User: The target is dynein assembly factor 5, axonemal, from Ascaridoidea, possibly just one domain of it: MSELNIKTVTEWKALSSESLQNVLEKMTKELANKFSFSDVDVDTRKELSNLFSEYFCESSPALRRIIICCVRILARDSRHIEQLLSEKLSKYIIRSALLSDDDFPFDWDVLIEAEMCLINALFNCSSMREIFQ
The starting binder is an antibody Fv: VH: QVQLQQSGAEVMKPGASVKISCKGTGYTDDEYSVEWVKQRPGHGLERIGEIHLSLEIRNYNEKFRGKATFTADKSSKTAYMQLSSLTSEDSAVYYCARSNRRLPDDKYWGQGTSVTVSS VL: DVLMTQTPLSLPVSLGDQASISCRSSQSLLNSNGNAQLEWYLQKPGQSPKLLIYKASNRASGVPDRFSGSGSGTDFTLKISRVEAEDLGVYYCFQRQHLPYTFGGGTKLEIK

A model of the two together, with the target as the first chain:
């Protein structure tokens, strides 16, 4: 499996939604028990945030869930988390956690993943805590 | 002037395997997927799956897992689909199609490859 | 799998008529920005399919403006304002929202 770095994220930009879902499903399984991500630098976090934001708008519930799952796992480590949790991506995650939003398709599995992700984000990211105040 | 050229028609015996090629010309990038579609007479169209040409990420409809196998040769811009353990239900026209998520209007199809499985 | 149901199965017309083809999905095809991941294809006799409409309502490059797509969620319509001889063939809807991606059963547009 490829390492999570700027080269890998750049390659992911050309993937179909189906292929990105495949790759993220494998990566989240490999990272399931990892809690430190000091090996994921600032540039990689920025590019990953941009990629996730771009795909999220036009993705199925399954892809939205796995994107949020990936963010939840990475949010276990507070280092440079604000580079991953951009304003745009944060708003998508917050919207996914709402029970009612007429302009946003509801999915139960996505909501549950988003709520778990917000727990990690609020614990580890000060800018995220400011949004909720 | 993007073109996808597929290999010629095949007549096969039950239990054999066949490999269909799909060669792309008229473009320089390699950042796309090749999708495969089956058309049986009277049964419409079924999407089998896709392969990302350069990274060789393969995605299958579970119905075709074990039946179809995708490979690619990025240097020749050619995608391949192998069908194994052929039966009469595999008799169909098979299409390849190039797609790019960022350019949804940019869709090109091969001319189709007829596979006939006869006893 | 998402079931895509097209009606009618066969649509006989006279040249110059308006034609309307329906496609219904068993699940919503809306994505998070409100667009539906629904495509329309035309397959003329002896040819490969050609993309007409993507995201339910956007005409592909080179497609005449007599073709229009509409609908949301689960119910979609392709309209041809004035049928021409080149429009004859089989029309397929295709959903790209839920894996596995699936086609409708087809609607044959033919002369009365």
């Amino acid at each position: 499996m490829s390492e999570l770095n700027i080269k890998t994220v750049t390659e992911w930009k050309a993937l179909s939604s189906e292929s990105l879902q495949n790759v993220l499903e494998k990566m989240t399984k490999e990272l399931a028990n990892k809690f430190s991500f000091s090996d994921v630098d600032v540039d990689t976090r920025k590019e990953l945030s941009n990629l996730f934001s771009e795909y999220f708008c036009e993705s199925s519930p399954a892809l939205r869930r796995i994107i949020i799952c990936c963010v939840r796992i990475l949010a276990r480590d507070s280092r440079h988390i604000e580079q991953l949790l951009s304003e745009k991506l944060s708003k998508y995650i917050i919207r996914s956690a709402l029970l009612s939003d007429d302009d946003f398709p509801f999915d139960w599995d996505v909501l549950i993943e988003a709520e778990m992700c917000l727990i990690n984000a609020l614990f580890n990211c000060s800018s995220m805590r400011e949004i909720f105040q | 002037q993007v073109q996808l050229q597929q290999s010629g028609a095949e007549v096969m015996k039950p239990g054999a395997s066949v490999k269909i090629s799909c060669k792309g010309t008229g473009y320089t990038d390699d950042e796309y997927s090749v999708e495969w579609v089956k058309q049986r007479p009277g049964h419409g169209l079924e999407r089998i799956g896709e392969i990302h040409l350069s990274l060789e990420i393969r995605n299958y409809n579970e119905k075709f897992r074990g039946k179809a196998t995708f490979t690619a040769d990025k240097s020749s811009k050619t995608a391949y689909m192998q069908l194994s353990s052929l039966t009469s239900e595999d008799s169909a026209v098979y299409y390849c199609a190039r797609s790019n998520r960022r350019l949804p209007d940019d869709k090109y199809w091969g001319q189709g490859t007829s596979v006939t499985v006869s006893s | 799998d998402v079931l895509m149901t097209q009606t009618p199965l066969s649509l006989p017309v006279s040249l110059g008529d308006q034609a309307s083809i329906s496609c219904r999905s068993s699940q919503s095809l809306l994505n998070s920005n409100g667009n539906a991941q629904l495509e329309w294809y035309l397959q003329k006799p002896g040819q490969s399919p050609k993309l007409l409409i993507y995201k339910a309502s956007n005409r592909a490059s080179g497609v005449p403006d007599r073709f229009s797509g509409s609908g949301s969620g689960t119910d979609f319509t392709l309209k041809i304002s004035r049928v021409e001889a080149e429009d004859l063939g089989v029309y397929y809807c295709f959903q790209r929202q839920h894996l596995p991606y699936t086609f409708g059963g087809g609607t044959k547009l033919e002369i009365k």
How does it sit?

Expert: Every structure and binding effect here is predicted by computation, and none is measured. Numbering runs sequentially along each chain; binder residues carry VH or VL, and unlabelled ones are the target's.

CDR-H2 lies along the target's stretch from E11 to N22, with VH L55 and VH I57 against L15 and VH N59 hydrogen-bonded to S19 and N22. VH R47 pairs with E18, and in CDR-H3, VH R101 and VH R102 pair with E54. CDR-L1 grips the backbone around C57, while VL K55 forms a salt bridge with E58.

User: What does VH S33I/I57F do?

Expert: It ranks far worse than the start, with no reliable placement on the target. VH S33 in CDR-H1 only grazed S16, whereas VH I57 nestled against L15, S19 and N22. Both swaps add bulk, so crowding is plausible, but either could be responsible.

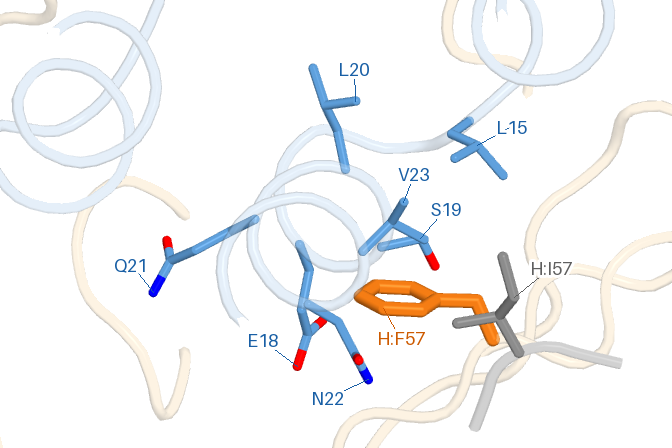
VH I57F is overlaid on the earlier pose near L15, S19 and N22, with the old side chain gray, the new one orange and target residues blue. These views use one predicted model apiece and draw its polar contacts as dashes; the text counts only contacts that most of the models share.

User: And VH E50D/L55S with VL S32K/K55L?

Expert: This design underperforms the start badly in silico, and its pose is uncertain. VH E50 hydrogen-bonded to S16 and S19, VH L55 covered E11 and L15, VL S32 held the backbone of F56 and C57, and VL K55 paired with E58. Losing nonpolar cover and a salt bridge may hurt, as may putting lysine near R64, but these effects can't be separated.

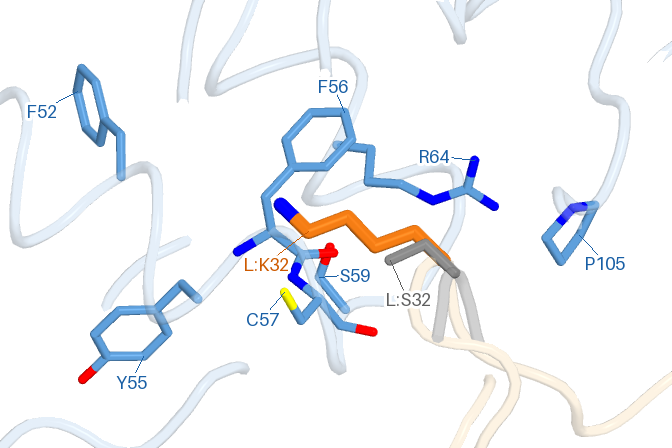
VL S32K is overlaid on the earlier pose beside F56, C57 and R64.

User: What about VL S32E/Q97L?

Expert: The pair ranks better and becomes the running best. VL E32 gives up serine's side-chain hydrogen bonds but keeps the backbone bond to C57 and adds salt bridges to R64 and R95. In CDR-L3, VL L97 rests on S60 as the glutamine did. The new charge pairing is the likelier explanation, though neither swap appears alone.

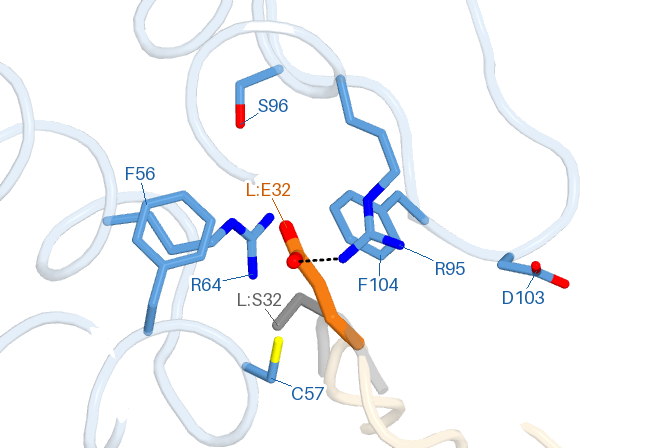
VL S32E is shown with C57, R64, R95 and F104.

User: From there, VH R101Y with VL L99Y?

Expert: These swaps are predicted to impair binding severely, leaving no dependable pose. VH R101 lay against S16 and Y55 and formed salt bridges with E54 and E58, which neutral tyrosine cannot do. VL L99 touched E18, where a larger ring might fit poorly.

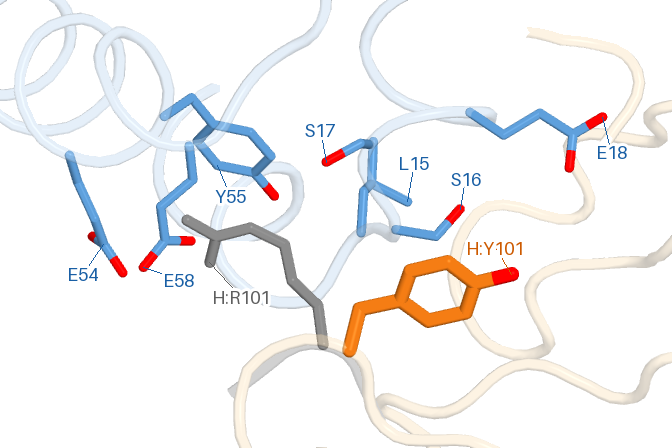
VH R101Y is overlaid on the earlier pose near E54, Y55 and E58.

User: How does VH S54K/I57V fare?

Expert: It outperforms the running best in silico and replaces it. VH S54 had no consistent contact, while the lysine reaches E11 and A14, bringing positive charge toward an acidic residue. The smaller VH V57 lets go of L15 but stays on S19 and N22. VL N31 also gains a hydrogen bond to the E58 backbone. Either swap could account for the gain.

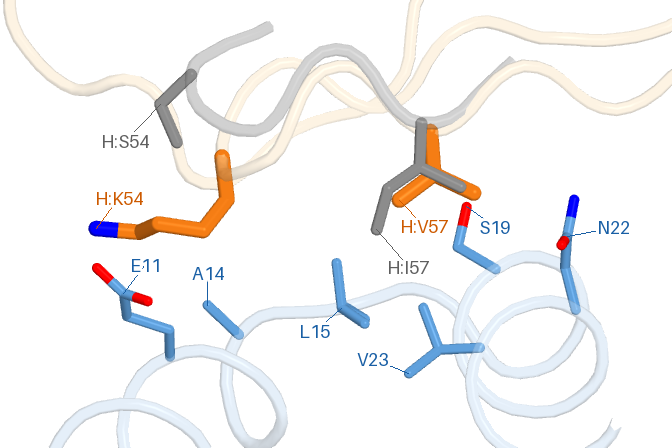
VH S54K/I57V is shown with E11, A14, L15, S19 and N22.

User: What happens with VH V57N/R101Y?

Expert: The design ranks far worse, and no trustworthy pose emerges. Asparagine puts a polar group where valine met S19 and N22, and tyrosine removes the arginine's salt bridge, here to E58. Both designs containing VH R101Y fare badly, which suggests the arginine matters, although each includes another swap.

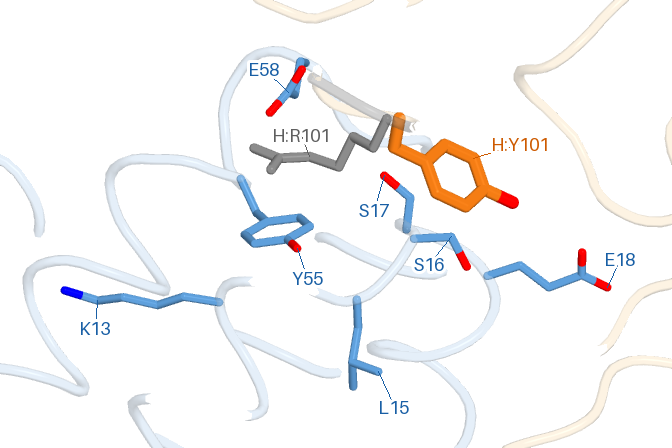
VH R101Y is overlaid on the earlier pose beside S16, Y55 and E58.

User: And VH H52F/R58V with VL N31V/E32L?

Expert: This set is predicted to improve binding and becomes the running best. VL L32 gives up the salt bridges to R64 and R95 but keeps the C57 backbone bond and settles among F56, C57, R64, Y92, F104 and P105. That largely nonpolar patch plausibly suits leucine better than glutamate.

VH F52 trades histidine's hydrogen bond to the A14 backbone for nonpolar contact with A14 and L15. VH V58 keeps its backbone bond to N22, and VL V31 still touches E58 without asparagine's hydrogen bond. E58 now bonds with VL N33 and VL K55 rather than VH R101. The credit belongs to the set as a whole.

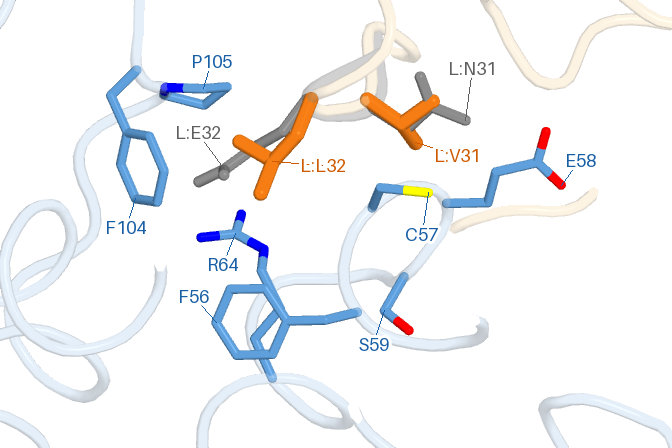
VL N31V/E32L is shown with F56, C57, E58, R64, F104 and P105.

User: What does VH E31F/V57L with VL L97S/Y101T give?

Expert: It underperforms by a wide margin in silico, and the antibody adopts a different pose. VH F31 leaves A14 for W108 and L111, while VH L57 leaves S19, N22 and V23 for L98, L122 and F132. VL S97 loses S60 and merely brushes R95, and VL T101 loses tyrosine's faint contact with S17 and E18. The added nonpolar bulk may favor another surface, but that brings no predicted benefit.

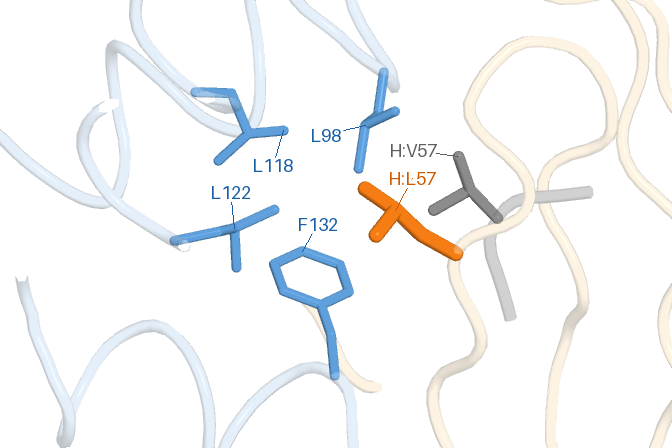
VH V57L is shown near L98, L122 and F132, with the old binder overlaid on the new pose.

User: How about VH S99T with VL Q37K?

Expert: The ranking is essentially unchanged, so neither swap is kept. VH 99 makes no lasting contact as serine or threonine. In CDR-L1, VL K37 turns a glancing contact with E58 into a salt bridge, perhaps a redundant one since VL K55 already pairs there.

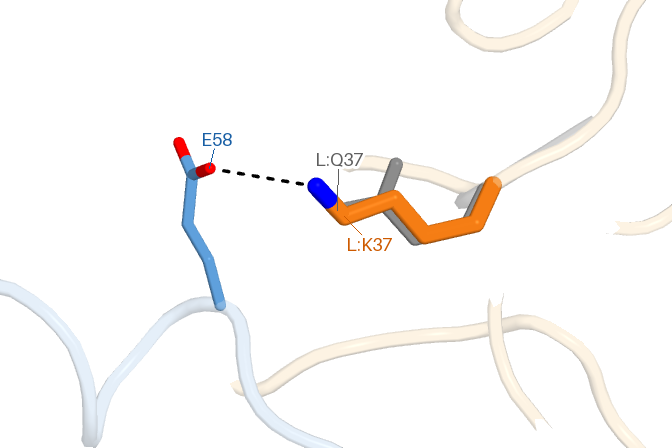
VL Q37K is shown with E58.

User: And VH L55K/N59D with VL N35Y/K55H?

Expert: That combination ranks far worse and cannot be placed with confidence. It puts a charge where VH L55 covered L15, and an acid beside E18 where VH N59 bonded to S19 and N22. Histidine probably weakens the VL K55 pairing with E58, and tyrosine enlarges VL N35, which only skimmed E58. Any of these could contribute.

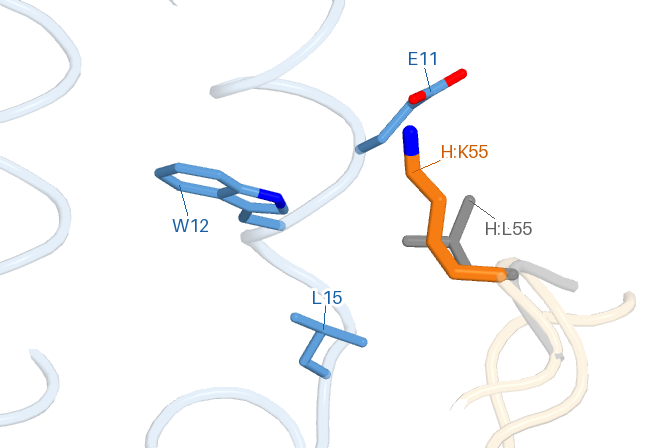
VH L55K is overlaid on the earlier pose near E11, W12 and L15.

User: What of VH S33P/L55I with VL L32A/L97V?

Expert: Predicted binding is greatly impaired. VL A32 still touches F56, C57 and R64 but falls short of Y92, F104 and P105, and its backbone bond shifts to S59. VH I55 keeps L15 but loses E11, VH P33 loses a faint contact with S16, and VL V97 stays on S60. VH V57 also slips off N22 and V23. Underfilling the aromatic patch is a likely cost, though not an isolated one.

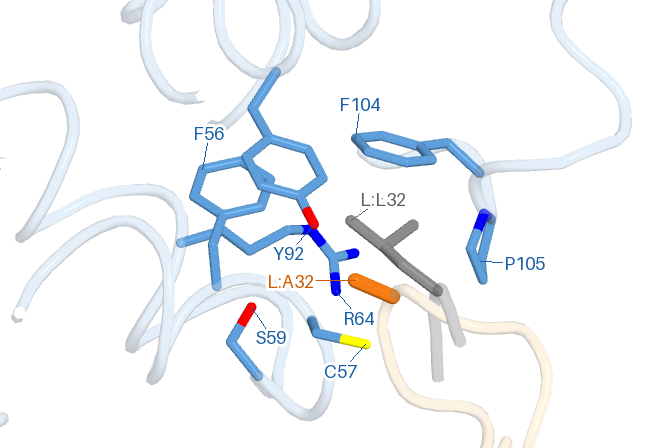
VL L32A is shown with F56, C57, Y92, F104 and P105.

User: What comes of VH E50G with VL L97H?

Expert: It performs about level in silico, so the running best stays. Glycine gives up the hydrogen bonds to S16 and S19 but also removes a negative charge next to E18, and the two effects may cancel. VL H97 touches S60 just as leucine did.

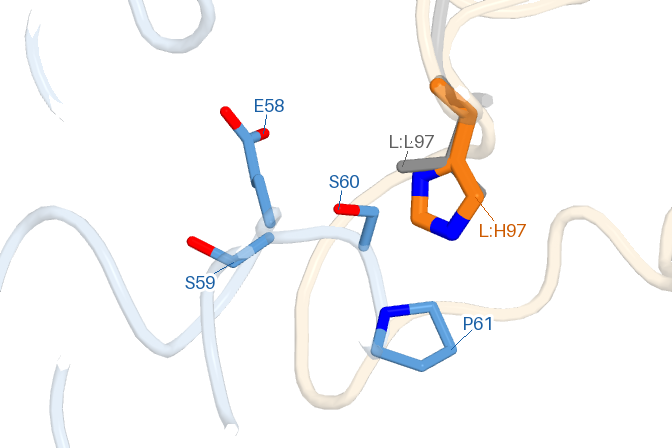
VL L97H is shown with E58, S59, S60 and P61.

User: And VH E31K/V58E?

Expert: The design ranks about the same and is not carried forward. VH 31 touches A14 with either charge, and VH 58 bonds to N22 through its backbone, which probably explains why these side chains matter little here.

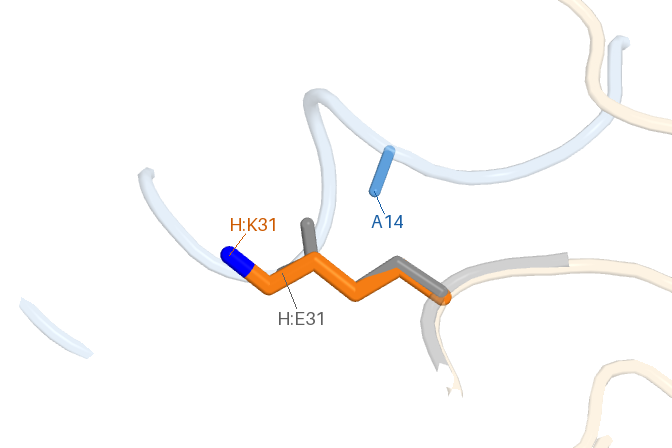
VH E31K is shown with A14.

User: What does VH E50N/V57K do?

Expert: It ranks far below the running best. VH N50 loses the hydrogen bonds to S16 and S19, and VH K57 only grazes S19 and V23, no longer meeting N22. VL L32 also loses P105. Since the design with glycine at VH 50 holds its rank, the long, charged lysine is the stronger suspect, though asparagine isn't cleared.

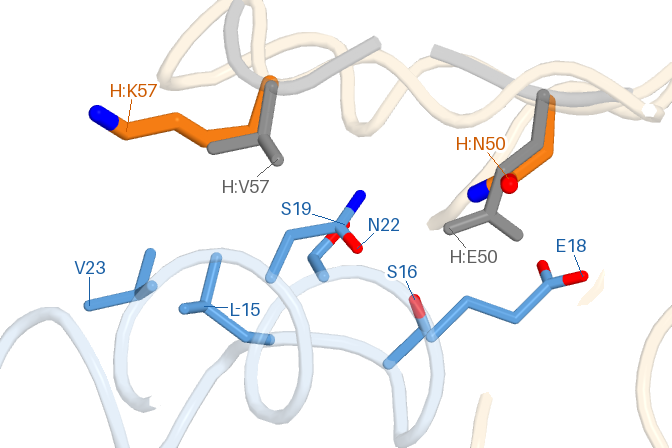
VH E50N/V57K is shown with S16, E18, S19, N22 and V23.

User: Which design is best overall?

Expert: The one carrying VH H52F/S54K/I57V/R58V and VL N31V/S32L/Q97L ranks far better than the start and has a confidently predicted interface.
Its sequence is: VH: QVQLQQSGAEVMKPGASVKISCKGTGYTDDEYSVEWVKQRPGHGLERIGEIFLKLEVVNYNEKFRGKATFTADKSSKTAYMQLSSLTSEDSAVYYCARSNRRLPDDKYWGQGTSVTVSS VL: DVLMTQTPLSLPVSLGDQASISCRSSQSLLVLNGNAQLEWYLQKPGQSPKLLIYKASNRASGVPDRFSGSGSGTDFTLKISRVEAEDLGVYYCFQRLHLPYTFGGGTKLEIK

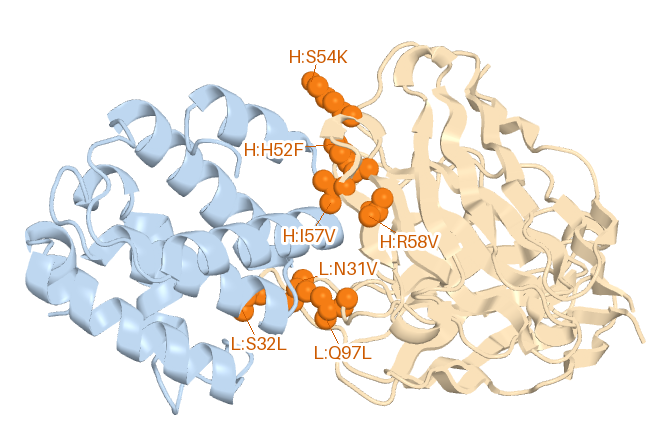
The final complex shows the target in pale blue, the binder in pale orange and the side chains that differ from the start as orange spheres.

User: So what does this target want from a binder?

Expert: The predictions favor nonpolar contact in two regions, supported by polar bonds, although the swaps always come in groups and single-position preferences are inferred. Leucine at VL 32 fills the patch around F56, Y92, F104 and P105 while its backbone holds C57. In CDR-H2, phenylalanine at VH 52 and leucine at VH 55 cover L15, compact valine at VH 57 fits against S19, N22 and V23, and asparagine at VH 59 bonds to S19 and N22.

They also favor keeping VH R47, VH R101 and VL K55 opposite E18, E54 and E58, respectively, while an extra salt bridge to E58 brings no evident gain. VH 31, VH 58 and VL 97 tolerate some variety. The changes to avoid are tyrosine at VH 101, lysine or alanine at VL 32, polar residues at VH 55, and bulky or polar residues at VH 57.